Sequence edits in a minibinder against a DUF3072 domain-containing protein

The target is a DUF3072 domain-containing protein, represented by this sequence: MEDSRAKPDANVEKDPDEWVSGDDPMTPSQASYLKTLCEQAEDQESFADNLSKAEASKRIDALRAKLKL

The starting design is a minibinder of 77 residues: SSAIEELLRLLKQSPEDDDRRRVYRAAKRVRDEVADRDRELSAHLSYFIENYEDAGGMSDERFRDFIKTLIRLLEQQ

Co-folded model of the target and the binder:
């Protein structure tokens, strides 16, 4: 299986699990946005301080879908 | 603001690969301009910008979803 990053395609985005920096800590922007979404969804269990970028992105996407954003 | 109006115009045009990169660059200018004057808009822009960079692009469906929220927030300016 070829795992090349030489051909990014704007119509085909990578899954967060495939991001090069996905294992890096979530950014301050991700943390702030996730916290806000957790408050709006009344789901504080979805927030944690020690998330990776990939995990934070997945939780943000799930909350956005739940809130119909 | 001309940056906000430019981003709105780009968002309402047909989405193409080049248009998405233009939207990405315009979004960075608006984020820098609004900063903490509108925290919801700034957070949404930062999420879009960072997700676009990490994912290497954005699918048509995901882009369309972001556009709907962005247009609403920008029109509140």
């Amino acid at each position: 299986m070829e795992d090349s990053r030489a051909k990014p395609d704007a119509n085909v985005e990578k899954d967060p699990d495939e991001w090069v920096s996905g294992d890096d800590p979530m950014t301050p922007s991700q943390a702030s946005y996730l916290k806000t979404l957790c408050e709006q969804a009344e789901d504080q269990e979805s927030f944690a301080d020690n998330l990776s970028k990939a995990e934070a992105s997945k939780r943000i996407d799930a909350l956005r879908a739940k809130l119909k954003l | 603001s001309s940056a906000i109006e430019e981003l709105l115009r780009l968002l309402k045009q047909s989405p193409e690969d080049d248009d998405r990169r233009r939207v990405y660059r315009a979004a960075k200018r608006v984020r820098d301009e609004v900063a903490d004057r509108d925290r919801e808009l700034s957070a949404h822009l930062s999420y879009f910008i960072e997700n676009y960079e990490d994912a290497g692009g954005m699918s048509d469906e995901r882009f369309r979803d972001f556009i709907k929220t962005l247009i609403r927030l920008l029109e509140q300016q």

All structures and binding effects described here are computed predictions, and none has been measured.

The first mutant, D17L+D54N, is expected to bind about as well as the starting design, which remains the reference. In a binder loop, Asp54 rests against target Trp19, hydrogen bonds to Ser21 and forms a salt bridge with Lys53. The neutral Asn54 keeps only the Trp19 contact, while binder position 17 has no lasting contact in either form. The lost polar interactions may therefore contribute little.

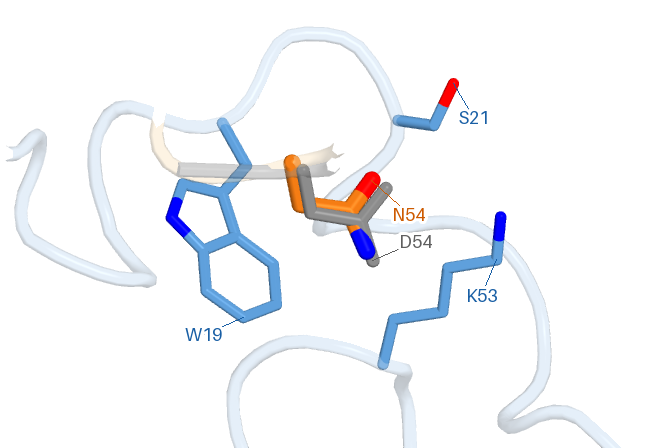
D54N, with the old side chain in gray, the new one in orange and target Trp19, Ser21 and Lys53 in blue. Each close-up shows one of several predicted models, with close polar atoms joined by dashes; the description keeps to bonds found in a majority of the models.

E50Q+S59H is expected to be a weaker binder than the reference. Glu50, on binder helix 3, touches and hydrogen bonds to target Thr27, and the binder's loop residue Ser59 lies against target Glu13. The mutant cannot be placed reliably on the target. An amide may accept the threonine's hydrogen bond less well than a carboxylate, but the bulkier histidine could also be responsible.

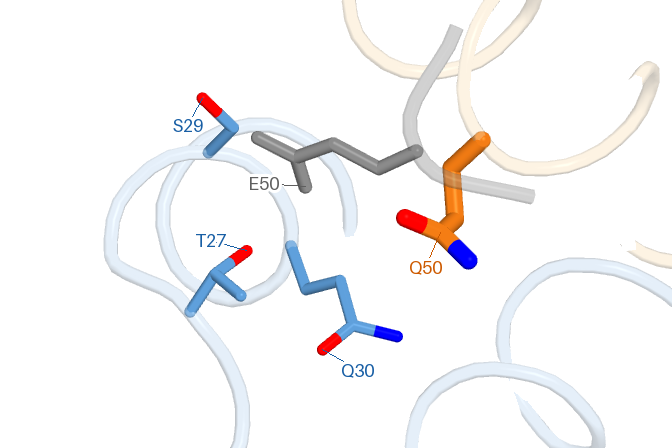
E50Q laid onto the reference pose, beside target Thr27, Ser29 and Gln30.

With H44W+Y47M+D60Q, weaker binding is predicted. In the reference, binder His44 hydrogen bonds to target Tyr33, while binder Tyr47 sits against target Tyr33, Ile60 and Arg64 and hydrogen bonds to Asp61. Binder Asp60 only grazes target Asn11. The mutant's binding geometry is uncertain, and loss of the well-connected tyrosine ring is one plausible cause.

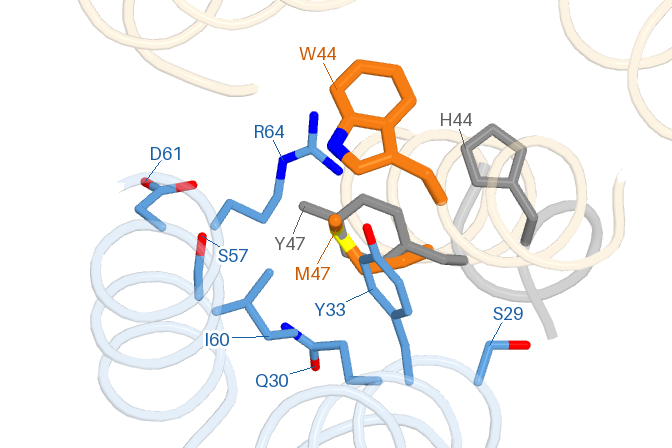
Y47M and H44W near target Tyr33, Ile60, Asp61 and Arg64.

The mutant D36G+H44F is expected to be a stronger binder and becomes the reference. On binder helix 3, Phe44 replaces the histidine's hydrogen bond to target Tyr33 with packing, which plausibly suits that aromatic ring. Nearby, binder Glu40 gains contacts with target Thr36 and Gln40, and binder Ala43 with target Ser32, although binder Arg20 loses its hydrogen bond to target Asn11. Binder loop position 36 has no stable contact, but an indirect contribution from glycine cannot be excluded.

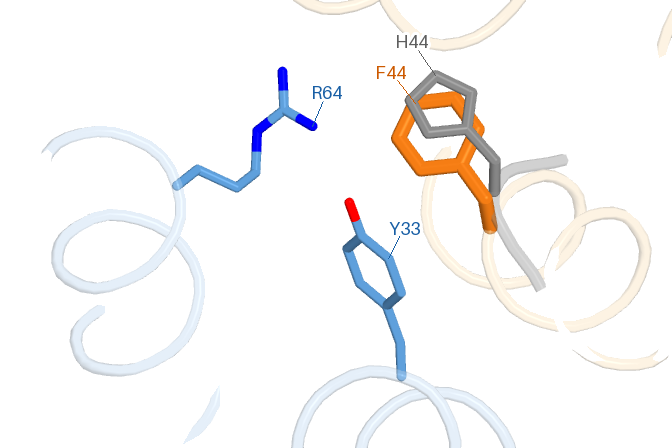
H44F beside target Tyr33 and Arg64.

A55P yields what is expected to be a much stronger binder, and it is carried forward. The binder's loop residue Ala55 touches target Glu13 and shares a backbone hydrogen bond with Lys14, whereas Pro55 has no persistent partner. The binder shifts and gives up other contacts, including that of its Asn51 with target Trp19. These losses do not explain the gain. Proline restricts the backbone and may hold the loop in a favorable shape.

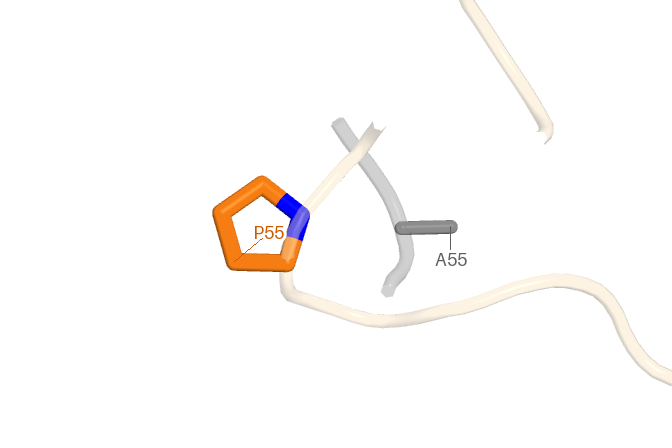
A55P, with the earlier binder laid onto the new pose.

A43R+Y47K is expected to be a much weaker binder than this new reference. Binder Ala43 fits against target Ser32 and Tyr33, and binder Tyr47 now lies against target Gln30, Tyr33 and Ile60. No dependable arrangement emerges for the mutant. Long, charged side chains are probably ill suited to a patch that accommodates a methyl group and an aromatic ring.

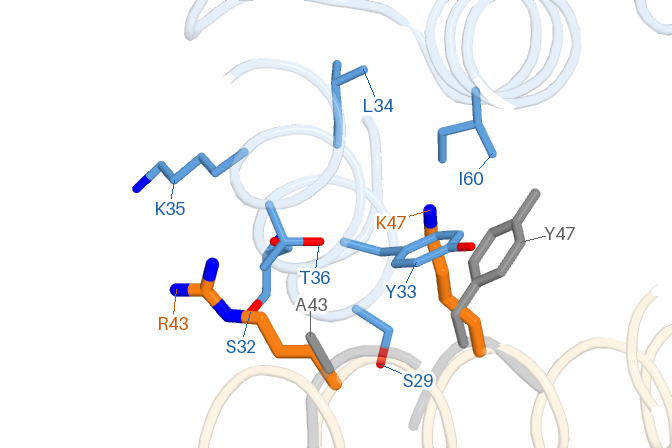
Y47K and A43R laid onto the reference pose, near target Ser32, Tyr33 and Ile60.

For A27S+R72I, the prediction is a stronger binder, and both edits enter the reference. Position 27, on binder helix 2, makes no lasting contact before or after. On helix 4, Arg72 brushes target Leu69, and Ile72 instead brushes target Lys68. New packing appears between binder Glu40 and target Gln40, and between binder Thr69 and target Leu69. Removing a positive charge near Lys68 may help, though neither edit is tested alone.

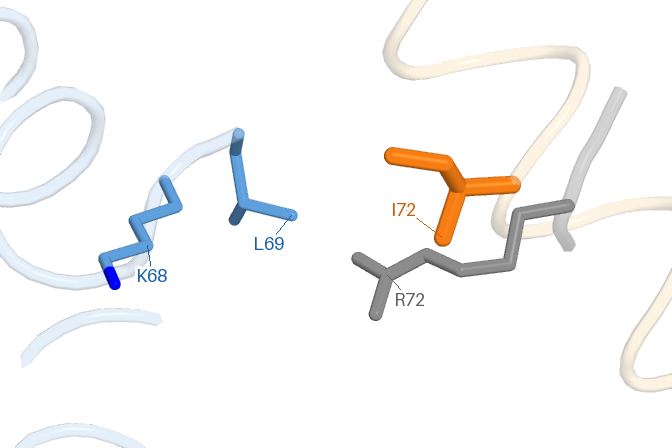
R72I beside target Lys68 and Leu69.

E40L+Y47F+F66E leaves predicted binding about level and is not kept. Although the binder shifts, its Phe47 meets the same target residues as the tyrosine, suggesting that the hydroxyl is dispensable. Binder Leu40 gives up the hydrogen bond to target Gln40 but lies against both Thr36 and Gln40. On binder helix 4, Glu66 replaces packing against target Arg64 with a salt bridge. Gains and losses may cancel.

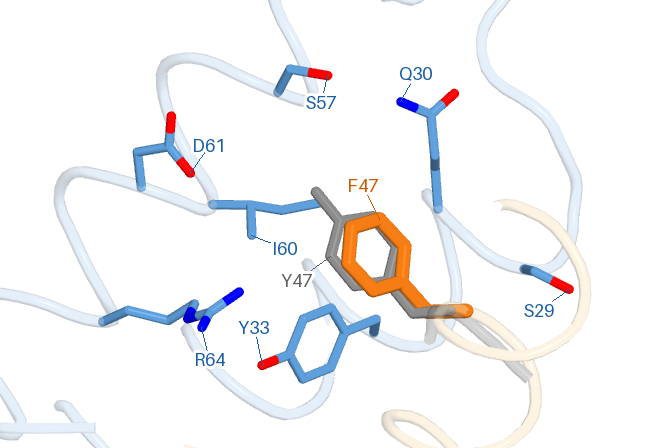
Y47F near target Gln30, Tyr33 and Ile60.

A weaker binder is expected from Y47V+F66Y. Binder Val47 touches target Ser29, Gln30 and Tyr33 but no longer reaches Ile60, while binder Tyr66 preserves the packing against target Arg64. The binder moves, gaining polar contacts with target Ser29, Lys53 and Ser57 and losing packing against Gln40 and Leu69. The short, branched valine seems a poor substitute for a ring.

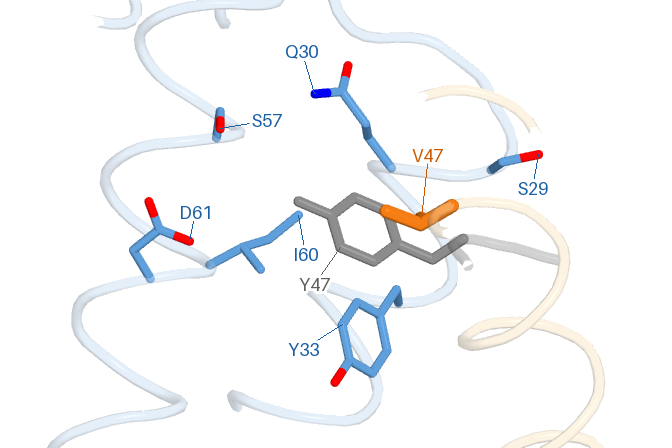
Y47V near target Ser29, Gln30, Tyr33 and Ile60.

Y47S+R62K is predicted to bind much more weakly. The edits remove the binder ring that covers target Gln30, Tyr33 and Ile60, and replace the helix 4 arginine that forms a salt bridge with target Asp61. The mutant's contacts cannot be assigned with confidence. Since lysine retains the charge while serine offers little packing surface, position 47 is the likelier cause.

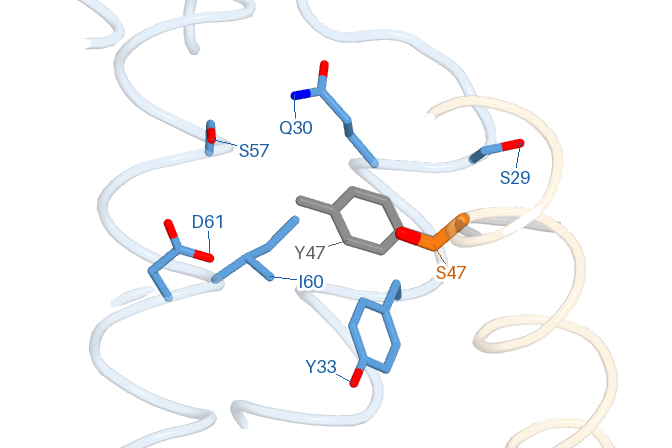
Y47S laid onto the reference pose, near target Gln30, Tyr33 and Ile60.

The single edit D65P is expected to make a much weaker binder. Binder residue 65 only skims target Arg64 in either form, but binder Thr69 loses its contact with target Leu69. Proline lacks the backbone amide hydrogen used in helical bonding, so it probably distorts helix 4, which carries Thr69 one turn further along.

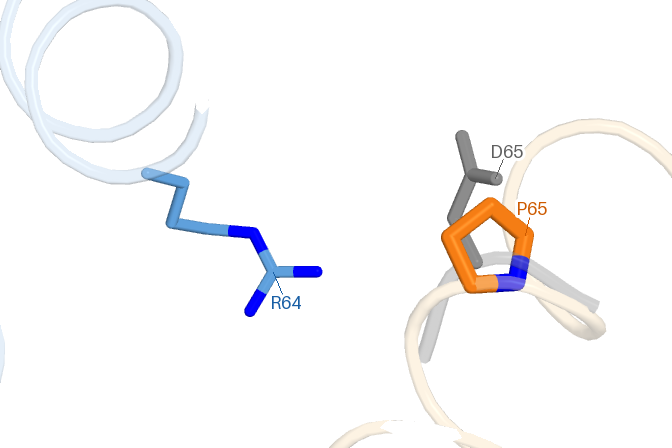
D65P beside target Arg64.

R39N+E40K+F66Q is also expected to be a much weaker binder. On binder helix 3, Asn39 loses the arginine's salt bridge with target Glu39, and Lys40 lies against target Thr36 and Gln40 without the former hydrogen bond. Binder Gln66 scarcely reaches target Arg64, which gains a salt bridge with binder Asp65. The lost charge pair at Glu39 is a plausible cause, though the edits are not separated.

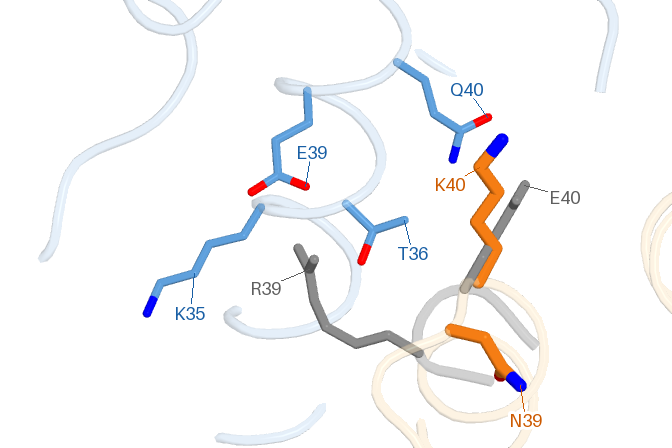
E40K and R39N near target Thr36, Glu39 and Gln40.

With F44W+Y47I, predicted binding falls sharply. Both binder rings in the reference, Phe44 and Tyr47, rest against target Tyr33, and the mutant has no well-defined placement. Tryptophan may be too large for position 44, and isoleucine, branched like valine, may fail to reproduce the flat face of the tyrosine.

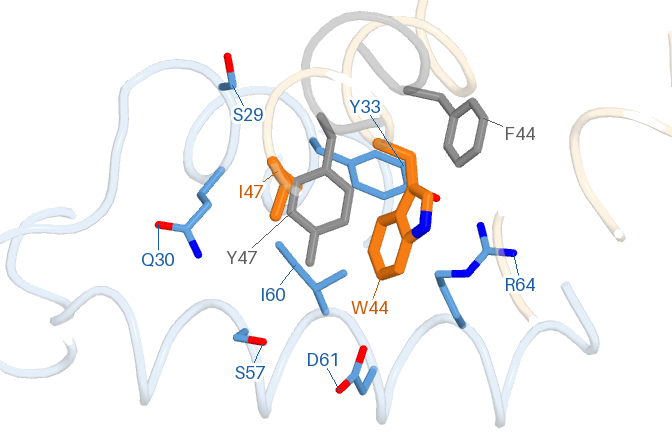
Y47I and F44W near target Gln30, Tyr33, Ile60 and Arg64.

D65S is expected to bind much like the reference, which is retained. Binder Ser65 forms a hydrogen bond with target Arg64, which the aspartate hardly contacts, yet brings no clear benefit. Aspartate thus appears replaceable, supporting the view that proline at this position acts through the helix backbone.

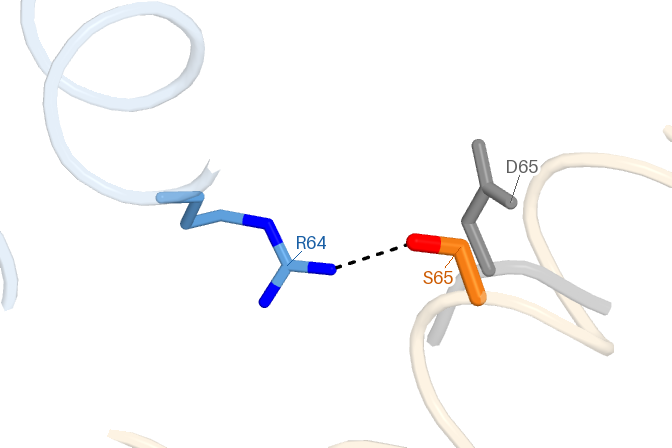
D65S beside target Arg64.

D32R+D54R makes little difference to predicted binding and is set aside. Position 32, on binder helix 2, has no stable partner in either form. Binder Asp54 has by now lost its original contacts, and Arg54 brings a positive charge close to target Lys53. Any repulsion seems to be tolerated, perhaps because a loop side chain has room to move.

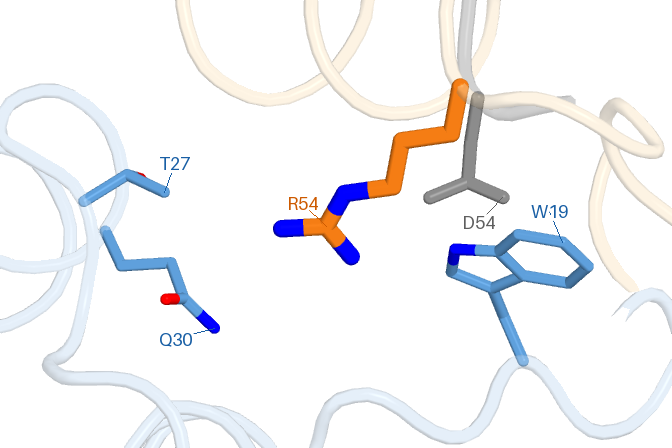
D54R with target Trp19, Thr27 and Gln30.

A much weaker binder is expected from R39E+F44I+E50D. The mutant's position on the target is unresolved, but each edit alters a contact made by binder helix 3. Glu39 reverses the charge that pairs with target Glu39, Ile44 removes the ring against target Tyr33, and Asp50 shortens the side chain that reaches target Thr27 and Ser29. Any of these could contribute.

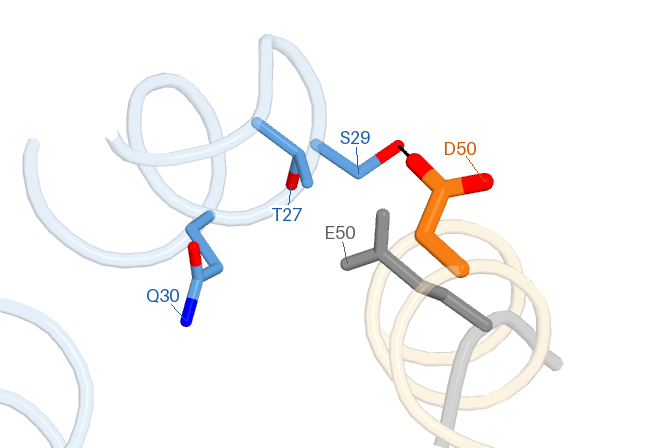
E50D beside target Thr27, Ser29 and Gln30.

K12R+E40R+D54G is expected to be a stronger binder and becomes the reference. Binder Arg40 still lies against target Gln40, though without the glutamate's hydrogen bond. Binder positions 12, on helix 1, and 54, in a loop, have no persistent contacts before or after. The contacts do not account for the improvement, which might reflect a more positive overall charge or an altered loop conformation.

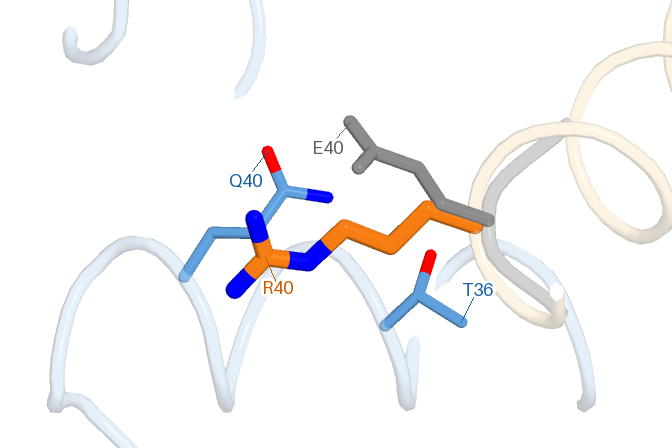
E40R beside target Thr36 and Gln40.

R40E+F66L is predicted to be a weaker binder. The restored binder Glu40 touches target Thr36 and regains its hydrogen bond to Gln40, while binder residue 66 makes only glancing contact with target Arg64 as either phenylalanine or leucine. The result is consistent with a preference for arginine over glutamate at position 40, although the leucine may share responsibility.

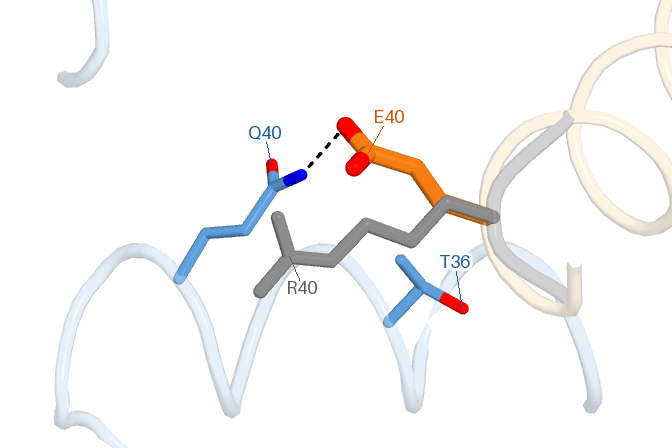
R40E beside target Thr36 and Gln40, with the earlier binder laid onto the new pose.

F44E is expected to give a much weaker binder. Binder Phe44 lies against target Tyr33, and with glutamate in its place no reliable complex is predicted. Because this edit is made alone, it ties the loss to position 44, where a carboxylate presumably cannot replace the packing of a nonpolar ring and is costly to shield from water.

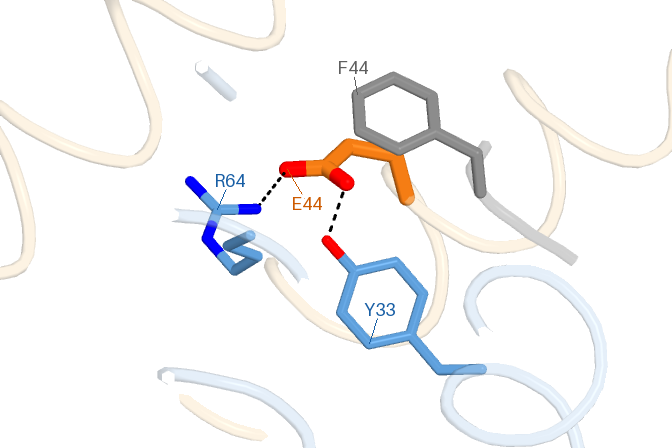
F44E beside target Tyr33 and Arg64.

The best design overall carries K12R+A27S+D36G+E40R+H44F+D54G+A55P+R72I. Its interface is modelled with confidence, and it is expected to be a much stronger binder than the starting design.

Its sequence is: SSAIEELLRLLRQSPEDDDRRRVYRASKRVRDEVAGRDRRLSAFLSYFIENYEGPGGMSDERFRDFIKTLIILLEQQ

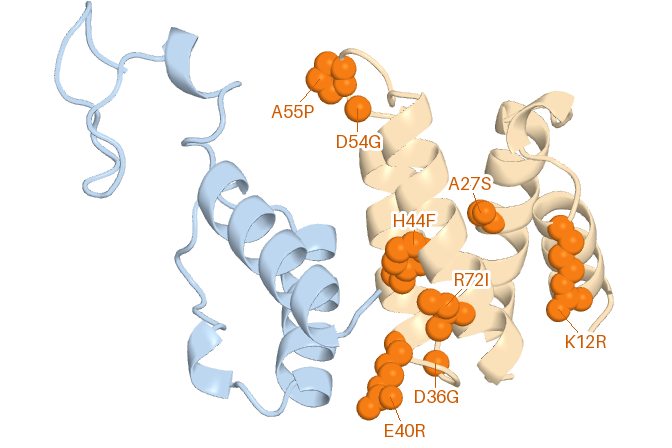
The final complex, with the target in pale blue, the binder in pale orange and side chains that differ from the start as orange spheres.

For this target, the predictions favor a binder whose helix 3 presents two aromatic rings to target Tyr33. Phenylalanine is preferred at binder position 44, and tyrosine, or possibly phenylalanine, at position 47, where the ring also meets target Gln30 and Ile60. Beside them, the binder's small Ala43 fits against target Ser32. Polar residues surround this center: binder Arg39 pairs with target Glu39, binder Arg40 lies against target Gln40, and binder Glu50 hydrogen bonds to target Thr27. From binder helix 4, Arg62 pairs with target Asp61, and Thr69 contacts target Arg64 and Leu69. Support for these surrounding residues comes from modelled contacts and combined edits, so their individual importance is less certain.

The predictions also favor proline at binder loop position 55, despite its lack of a stable contact, and disfavor it within helix 4 at position 65. They argue against a negative charge at binder position 44 and, on the evidence of combined edits, against nonaromatic residues at 47, a large charged residue at 43 and the loss of Arg39 or Glu50. An added hydrogen bond at the periphery does not reliably improve predicted binding, which appears to depend more on the aromatic packing and the backbone that supports it.